# Designing a minibinder against a TlpA family protein disulfide reductase

The target is a TlpA family protein disulfide reductase from Alphaproteobacteria, and the binder is a 65-residue minibinder.

Target sequence: MVGAADAAGAARNPLAVGEVAAFVFKATPEPLPAFTFADGAGQPRSLADFHGKVVLLNLWATWCAPCRKEMPGLDRLQGARGGPTFEVVALSVDRQGAAVAQKFLNDIGVKNLRLHIDSGSRSLSTWAITGLPTTILIGRDGREIGRLAGPAEWDTPDAIRLIEAALR

Starting binder sequence: MAYFVPKSVSPEEAIRRAKEFFRRRGQIDDADDFSYGFGVHKAEDGAFIQPDGLSEEEAIRRLAQ

Modelled complex:
Amino acid sequence: MVGAADAAGAARNPLAVGEVAAFVFKATPEPLPAFTFADGAGQPRSLADFHGKVVLLNLWATWCAPCRKEMPGLDRLQGARGGPTFEVVALSVDRQGAAVAQKFLNDIGVKNLRLHIDSGSRSLSTWAITGLPTTILIGRDGREIGRLAGPAEWDTPDAIRLIEAALR
Amino acid sequence: MAYFVPKSVSPEEAIRRAKEFFRRRGQIDDADDFSYGFGVHKAEDGAFIQPDGLSEEEAIRRLAQ
């Protein structure tokens, strides 16, 4: 399923529909450049730490209204599907750092997402991201399957079908 | 969406790019140009620009700082 878009680069992938219609598949899964960010406790982390899991990597900031709007759905998705094979990684680019981002997550009642932080915002240029929110779907091998620029309702059937295809 | 612009881009060009980005995404309308501003959030290697907040002139000054 995931490979169906590779040969037809310009053709629409049948998984990019409805709530995730804006998802753009890479022609083939591509390596993402290495980048070190931090968890909520300040410990260094990288995408290599999640190798073996499908990762839904979400770049966001507390001041970004559409980022804030999609956060509850990401939290519900993590609660329902997170585990040994799948994880939502919420990476805040708030310059003020982890405390500001964590306070926001607490204030809106996030229960399942674990904060990751890149207060220098260097992930944006490293991963060629032009705006927030941007969500990158990463296969178990650490390669980017594709990305969605803008918000989405990530805990809906359309989004889950997209994620499940990556799990196969 | 908030648009990200690298440090290497001049403030005036950054605003021009942000306008085009917002227009392509339907976040602003050419007919409603007067109803929005530019929120600026500085970062180490660039800035984020939102379609709300400061006047274009003030946003350019903020980006230049």

Every structure here is a computed model, and every effect on binding is a computed prediction rather than a laboratory measurement.

## The loop by Arg122 and the strands beside it

What happens if the binder's loop residue Asp45 loses most of its side chain, through Asp45Ala? The mutation is expected to reduce affinity sharply, so the starting design remains the current lead. Asp45 packs against the target's Arg122 and hydrogen-bonds to its Ser125. The model of the variant gives no reliable placement for Ala45. A likely reason is that alanine has neither the charge to pair with arginine nor the bulk to cover it.

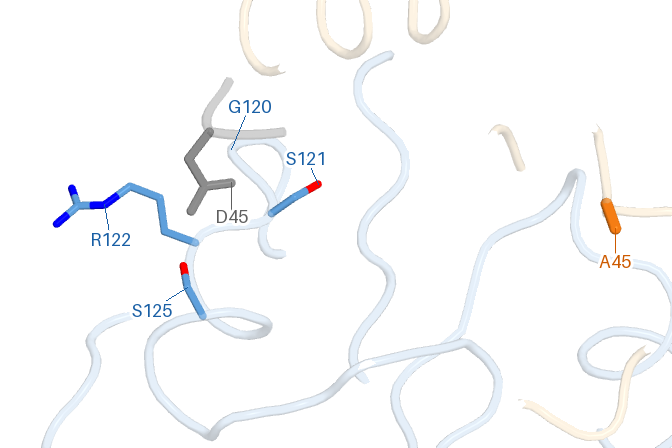
Asp45Ala, with the old side chain in gray, the new one in orange and target residues Gly120, Ser121, Arg122 and Ser125 in blue; the variant is laid onto the earlier design's pose. These views use one predicted model apiece and draw its polar contacts as dashes; only those that persist from model to model count as bonds in the text.

Can bulk be moved between neighbouring strands, with Ala43Leu on strand 2 and Phe48Val on strand 3? Predicted binding is essentially unchanged, and the current lead stays. Ala43 makes only slight contact with the target's Ser121, while Leu43 packs on Arg95 and Ser121. In the other direction, Phe48 packs on Trp63, Val93, Ser121, Leu124 and Leu132, and Val48 keeps only Trp63. Elsewhere, the binder's Phe4 gains Ser125, but Ala2 loses Trp63 and Glu44 loses Gly120. The larger residue at 43 may offset the smaller one at 48, though the pair cannot show each mutation's share.

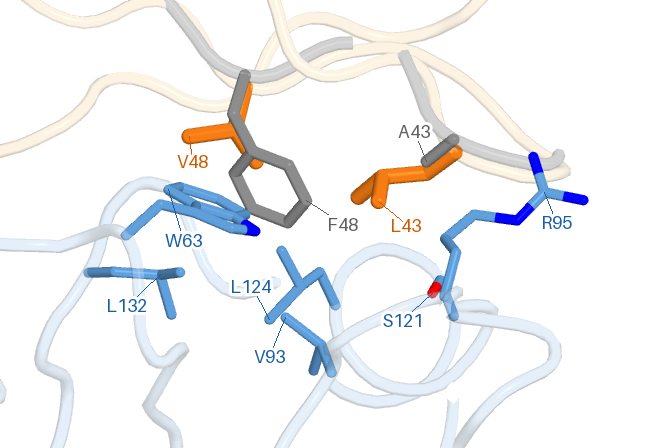
Phe48Val and Ala43Leu, shown with target residues Trp63, Val93, Arg95, Ser121, Leu124 and Leu132.

## Strand 1, close to Thr130

Does a larger aromatic ring help at strand 1, when Tyr3Trp is combined with Lys42Gln on strand 2? The modelled interface deteriorates, and the current lead is kept. At the mutated positions little changes: residue 3 still grazes the target's Thr130 and Gly131, and residue 42 still grazes Arg95. The losses lie elsewhere, where the binder's Met1 no longer packs on Pro133 and Gln50 no longer packs on Trp63. Tryptophan's extra size may disturb its surroundings, but the loss of lysine's charge came at the same time, so neither mutation can be singled out.

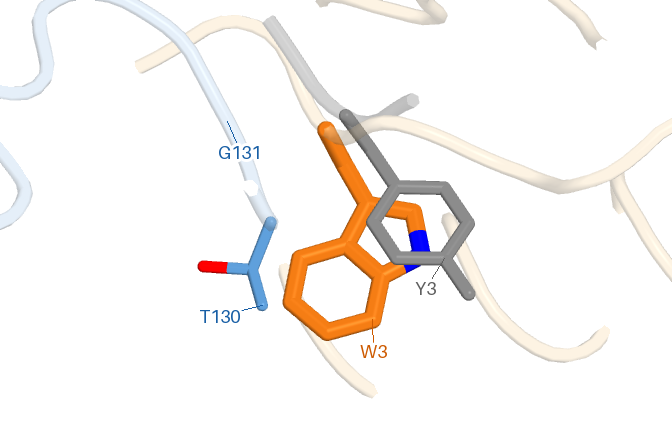
Tyr3Trp, shown with target residues Thr130 and Gly131.

What if Tyr3Trp is instead paired with Ala43Leu? Predicted binding is again weaker, and the current lead does not change. Tyr3 and Ala43 both begin with only light contacts, to Thr130 and Gly131 for the first and to Ser121 for the second. Neither replacement is placed reliably in the model, so its new contacts cannot be read. Both mutations add bulk, which may be hard to accommodate, but the result does not say which matters more.

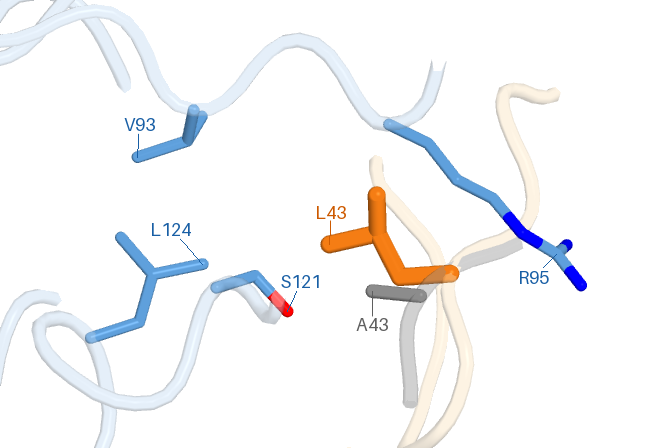
Ala43Leu, shown with target residues Val93, Arg95, Ser121 and Leu124.

Could a smaller, more polar ring serve at the same strand position, through Tyr3His alone? This mutation is expected to reduce affinity by a large margin, leaving the current lead in place. Tyr3 touches Thr130 and Gly131 only lightly, and the model offers no dependable position for His3. Histidine's greater polarity is a plausible cause, although such slight contacts do not account for so large a drop.

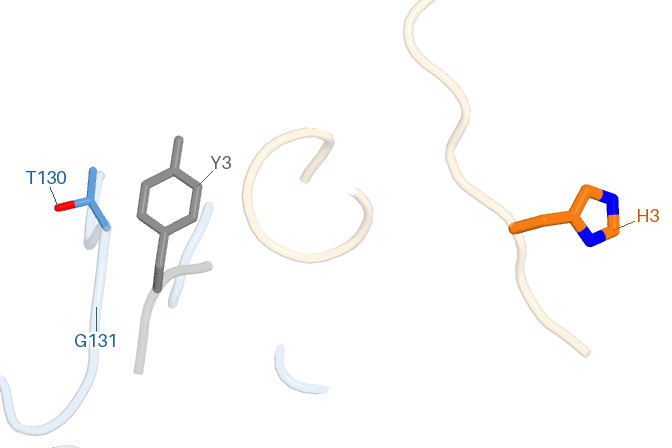
Tyr3His, shown with target residues Thr130 and Gly131, the variant laid onto the earlier design's pose.

## Helix 1, two phenylalanines and Glu44

Does helix 1 need an aromatic residue at position 21, or will Phe21Leu do? The modelled interface deteriorates, so the mutation is not carried forward. Phe21 lightly touches the target's Thr130, and Leu21 has no lasting contact with the target. The binder's Glu44 gains a salt bridge with Arg122 but gives up its packing on Gly120, while Met1 loses Leu132 and Pro133. Leucine is still nonpolar, so the missing aromatic ring may be what counts.

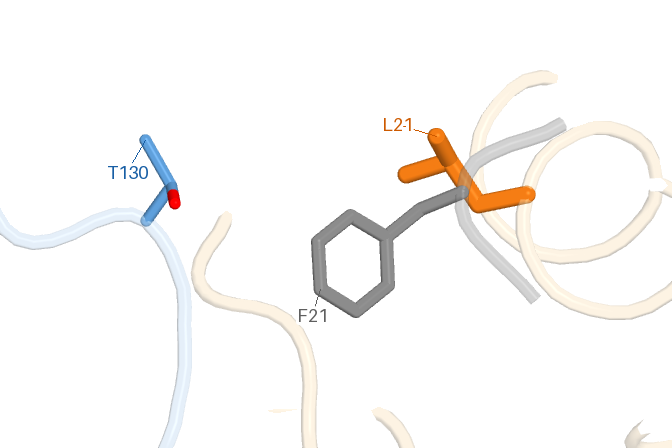
Phe21Leu, shown with target residue Thr130.

Can leucine replace two phenylalanines at once, in Phe4Leu on strand 1 and Phe48Leu on strand 3? Predicted binding is much weaker, and the current lead stands. Phe4 packs on Leu124 and Thr130 and shares a backbone-to-backbone hydrogen bond with Thr130. Phe48 covers Trp63, Val93, Ser121, Leu124 and Leu132. With both changed, the model no longer places either side chain with confidence. Losing two aromatic rings probably costs packing, but the design cannot tell whether one position dominates.

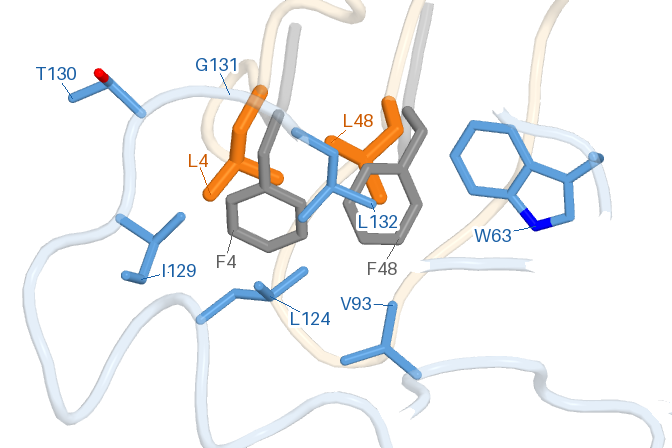
Phe48Leu and Phe4Leu, shown with target residues Trp63, Val93, Leu124, Ile129, Thr130, Gly131 and Leu132.

Is the charge on loop residue 44 important, as Glu44Ser would test? Affinity is expected to fall steeply, and the current lead remains. Glu44 packs on the target's Gly120, whereas Ser44 has no trustworthy position in the model. Serine is smaller and uncharged, and either difference could contribute. A single packing contact does not fully explain the size of the effect.

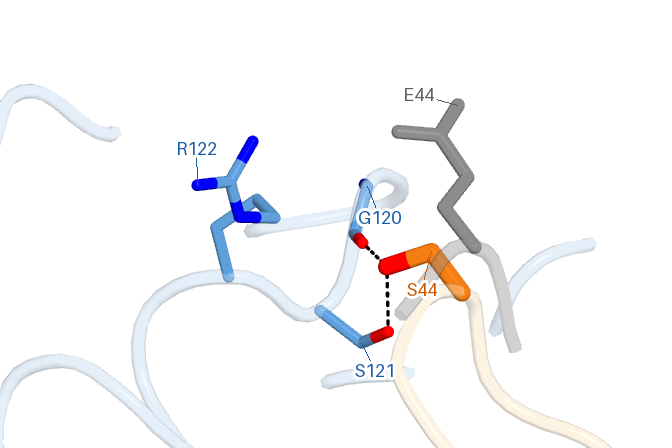
Glu44Ser, shown with target residues Gly120, Ser121 and Arg122.

## Aromatic positions on strand 1, helix 1 and strand 3

Does Tyr3 need its hydroxyl group, the one feature removed by Tyr3Phe? Predicted binding stays about the same, and the current lead is retained. Phe3 makes the same light contacts with Thr130 and Gly131 as Tyr3 did. The hydroxyl therefore seems dispensable here, while the aromatic ring is preserved.

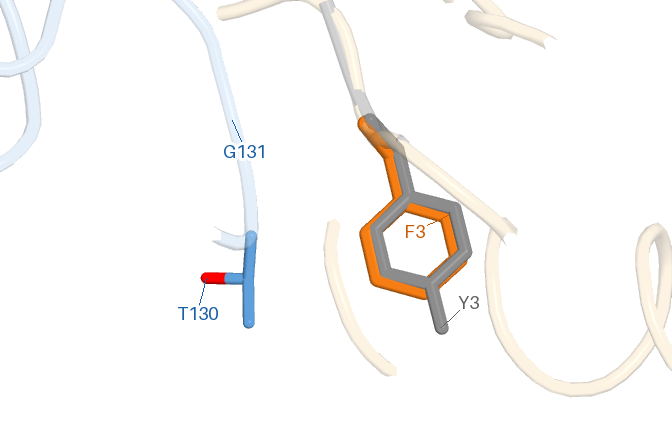
Tyr3Phe, shown with target residues Thr130 and Gly131.

What does a polar ring do on helix 1, in Phe21His? The modelled interface deteriorates badly, so the current lead is unchanged. The original Phe21 only brushes Thr130, and His21 cannot be placed with confidence. Histidine keeps an aromatic ring but is more polar than phenylalanine, which may suit this position poorly. The contact with Thr130 alone is too slight to explain the loss.

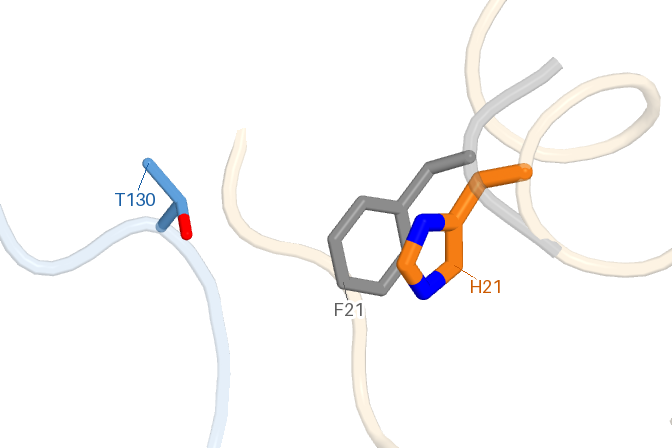
Phe21His, shown with target residue Thr130.

Will strand 3 accept one added hydroxyl, through Phe48Tyr? The change is expected to reduce affinity greatly, and Phe48 stays in the current lead. Phe48 packs on Trp63, Val93, Ser121, Leu124 and Leu132, a mostly nonpolar group. No reliable arrangement emerges for Tyr48. The likely difficulty is a polar group placed among nonpolar neighbours.

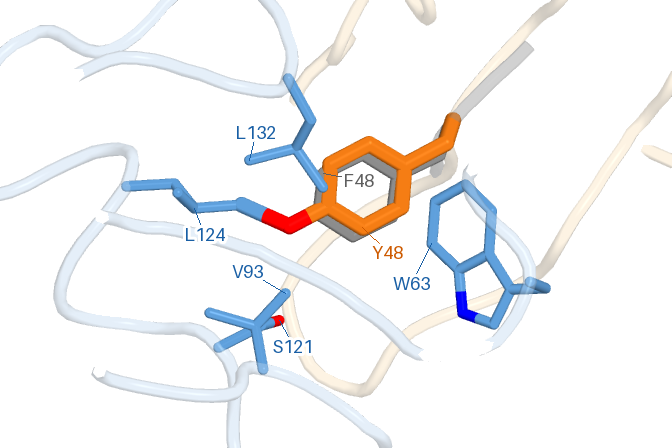
Phe48Tyr, shown with target residues Trp63, Val93, Ser121, Leu124 and Leu132.

## The contacts with Trp63

Would a large aromatic residue on strand 3 make more of the target's Trp63, through Gln50Trp? Predicted binding is far weaker, and the current lead keeps glutamine. The Gln50 side chain hydrogen-bonds to the backbone of Trp63 and also packs on that residue. Trp50 has no confident position in the model. It cannot be assumed to stack on Trp63, and its bulk may be too great for the site.

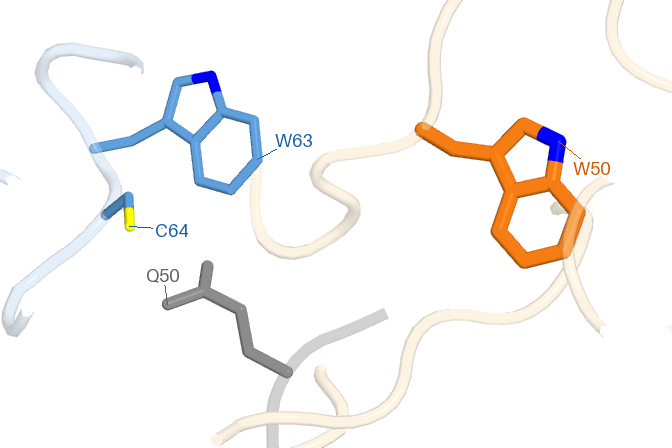
Gln50Trp, shown with target residues Trp63 and Cys64, the variant laid onto the earlier design's pose.

What about a larger ring on strand 2, where His41Tyr also faces Trp63? The modelled interface is worse, and His41 is retained. Both histidine and tyrosine pack on Trp63, so the listed contacts do not reveal the cause. Tyrosine's larger size is one possibility.

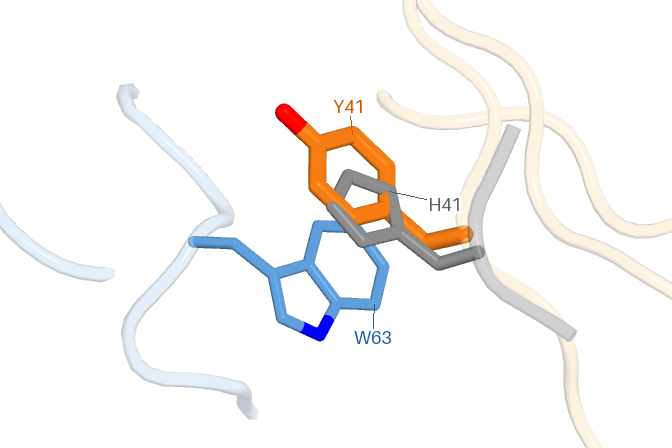
His41Tyr, shown with target residue Trp63.

Can residue 50 carry a negative charge, as in Gln50Glu? Predicted binding is stronger, and this design becomes the current lead. Glu50 still packs on Trp63, but the hydrogen bond from Gln50's side chain to the Trp63 backbone is gone. The contacts therefore do not explain the gain. What can be said is that glutamate is close to glutamine in size, unlike tryptophan, and adds a charge.

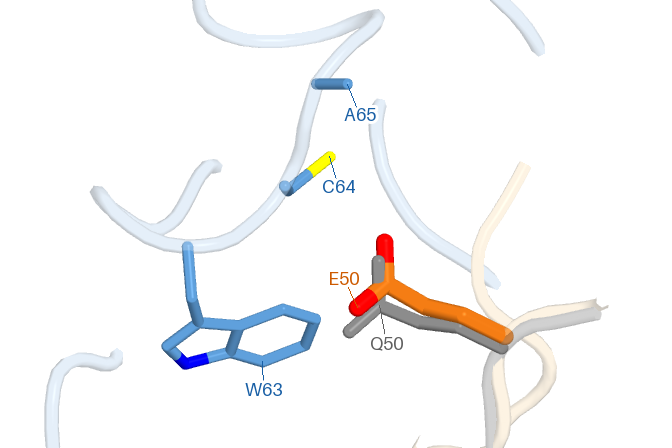
Gln50Glu, shown with target residues Trp63, Cys64 and Ala65.

## From strand 2 to the end of strand 3

What if the binder changes on both strand 2 and the next loop, with Ala43Ser and Asp45Trp made on top of Glu50? The modelled interface improves, and both mutations join the current lead. Ala43 only skims Arg95 and Ser121, while the Ser43 side chain hydrogen-bonds to Ser121 and to the backbone of Gly120. Asp45 gives up its hydrogen bond to Ser125, but Trp45 packs on Gly120 and Arg122 and forms a backbone-to-backbone hydrogen bond with Gly120. Phe48 gains packing on Ser121, while Phe4 loses its packing on Thr130. Serine's polarity and tryptophan's broad surface both plausibly suit this region, but their separate contributions are unknown.

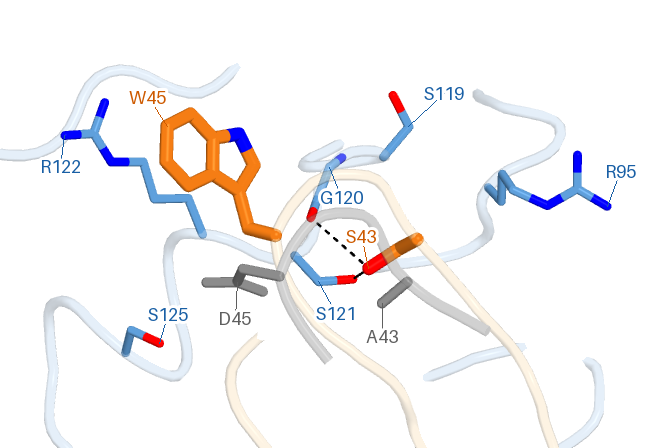
Asp45Trp and Ala43Ser, shown with target residues Arg95, Ser119, Gly120, Ser121, Arg122 and Ser125.

Does a position on strand 3 that sits away from the target matter, as in Pro51Leu? The mutation is expected to enhance affinity, and it is carried forward in the current lead. Neither Pro51 nor Leu51 makes a lasting contact with the target. The benefit may come through the binder's own fold, since proline restricts the backbone more than leucine does, but the contacts offer no direct evidence.

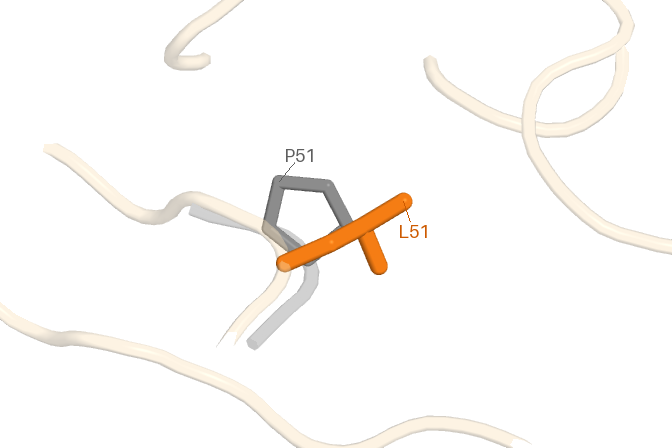
Pro51Leu, with no target residue close enough to be drawn.

## The loop and strands in the updated interface

With Trp45 now next door, can position 44 also take an aromatic residue, through Glu44Phe? Predicted binding drops severely, and the current lead keeps Glu44. In this lead, Glu44 only lightly touches Gly120, and the model finds no convincing position for Phe44. Like serine at this position, phenylalanine removes the negative charge, which may be the shared problem. The slight contact with Gly120 does not explain the scale of the loss.

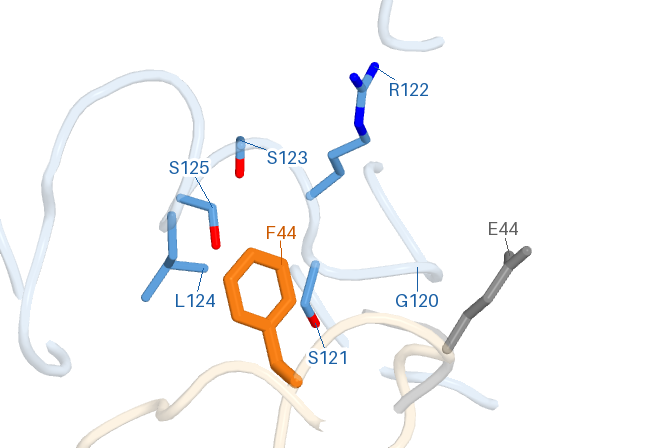
Glu44Phe, shown with target residues Gly120, Ser121, Arg122, Ser123, Leu124 and Ser125, the variant laid onto the earlier design's pose.

What happens when Phe4His on strand 1 is combined with His41Trp on strand 2? The modelled interface deteriorates dramatically, so neither mutation is kept. Phe4 packs on Leu124 and shares a backbone-to-backbone hydrogen bond with Thr130, while His41 packs on Trp63. Neither new residue is positioned reliably. A more polar ring beside Leu124 and a bulkier one at Trp63 could each be unfavourable, but the pair leaves their shares unresolved.

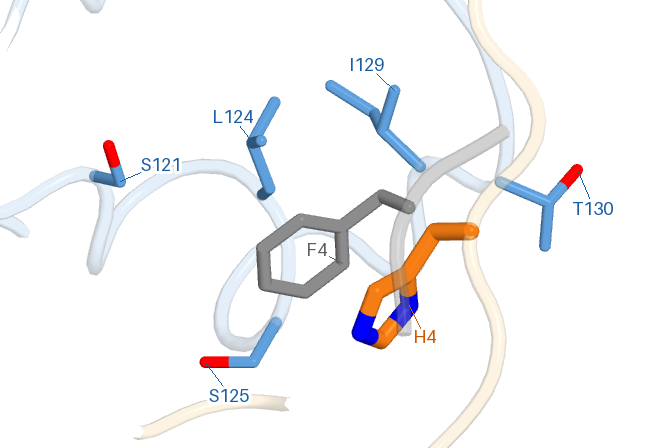
Phe4His, shown with target residues Ser121, Leu124, Ser125, Ile129 and Thr130.

Does the Ser43 and Trp45 pair still matter once Ser43Ala and Trp45Asn replace it? Predicted binding is weaker, and the current lead keeps serine and tryptophan. Ala43 loses the hydrogen bonds to Ser121 and the Gly120 backbone, retaining only faint contact with Arg95 and Ser121. Asn45 merely grazes Gly120, Ser121 and Arg122, where Trp45 packs on Gly120 and Arg122 and shares a backbone hydrogen bond with Gly120. Phe48 also loses Ser121, and Glu50 loses Trp63. The smaller side chains probably give up useful contact, though the two effects remain joined.

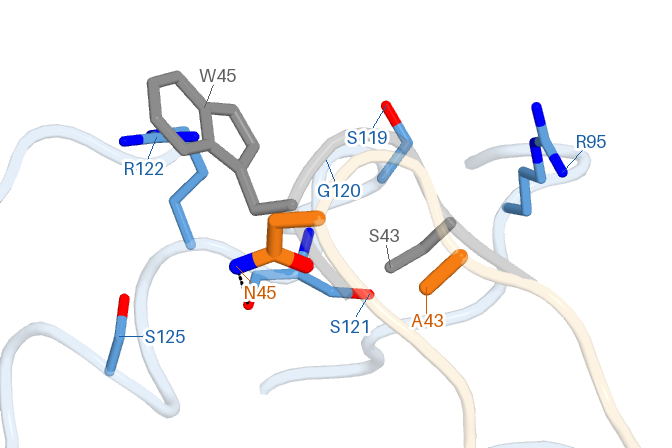
Trp45Asn and Ser43Ala, shown with target residues Arg95, Ser119, Gly120, Ser121, Arg122 and Ser125.

## The complete binder

The best design overall is the current lead after Pro51Leu. It carries Ala43Ser, Asp45Trp, Gln50Glu and Pro51Leu, and its predicted binding is far stronger than that of the starting design.

Final binder sequence: MAYFVPKSVSPEEAIRRAKEFFRRRGQIDDADDFSYGFGVHKSEWGAFIELDGLSEEEAIRRLAQ

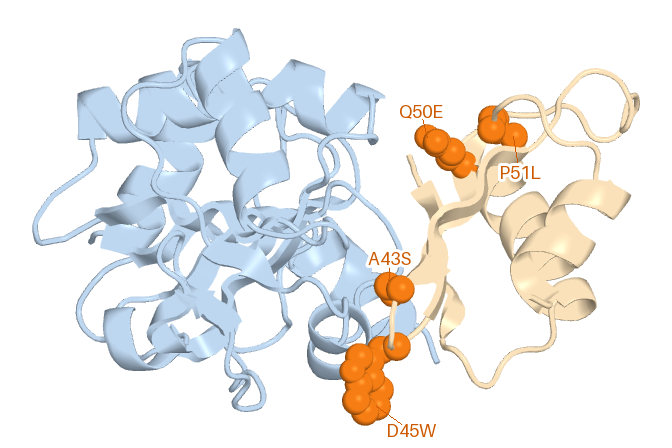
The whole final complex, with the target in pale blue, the binder in pale orange and the side chains that differ from the start as orange spheres.

## What this target wants from a binder

The predictions favor a nonpolar aromatic residue at position 48, facing Trp63, Val93, Ser121, Leu124 and Leu132. Tyrosine there is strongly unfavourable. Valine is tolerated alongside Leu43, and leucine was tried only together with Phe4Leu. Phenylalanine at position 4 also looks worth keeping beside Leu124, but its replacements were always tested in pairs.

Near Thr130, position 3 accepts tyrosine or phenylalanine, while histidine is best avoided; tryptophan did poorly in both of its pairings. Position 21 favors phenylalanine over leucine and, more strongly, over histidine.

Around Gly120, Ser121 and Arg122, the favored combination is a small polar serine at 43 with a broad tryptophan at 45. The evidence supports them as a pair, not individually. Glutamate at 44 should stay, since both serine and phenylalanine are predicted to be very costly.

Against Trp63, histidine suits position 41 better than tyrosine, and glutamate suits position 50 better than glutamine, with tryptophan a poor choice there. Leucine at 51 is favored despite touching nothing on the target.

Met1, Ala2 and Arg25 were never varied. Their modelled contacts, including Met1's packing around Gly131 to Pro133 and the hydrogen bond from Arg25's side chain to the Ala149 backbone, are reasons to preserve them, but their importance remains untested.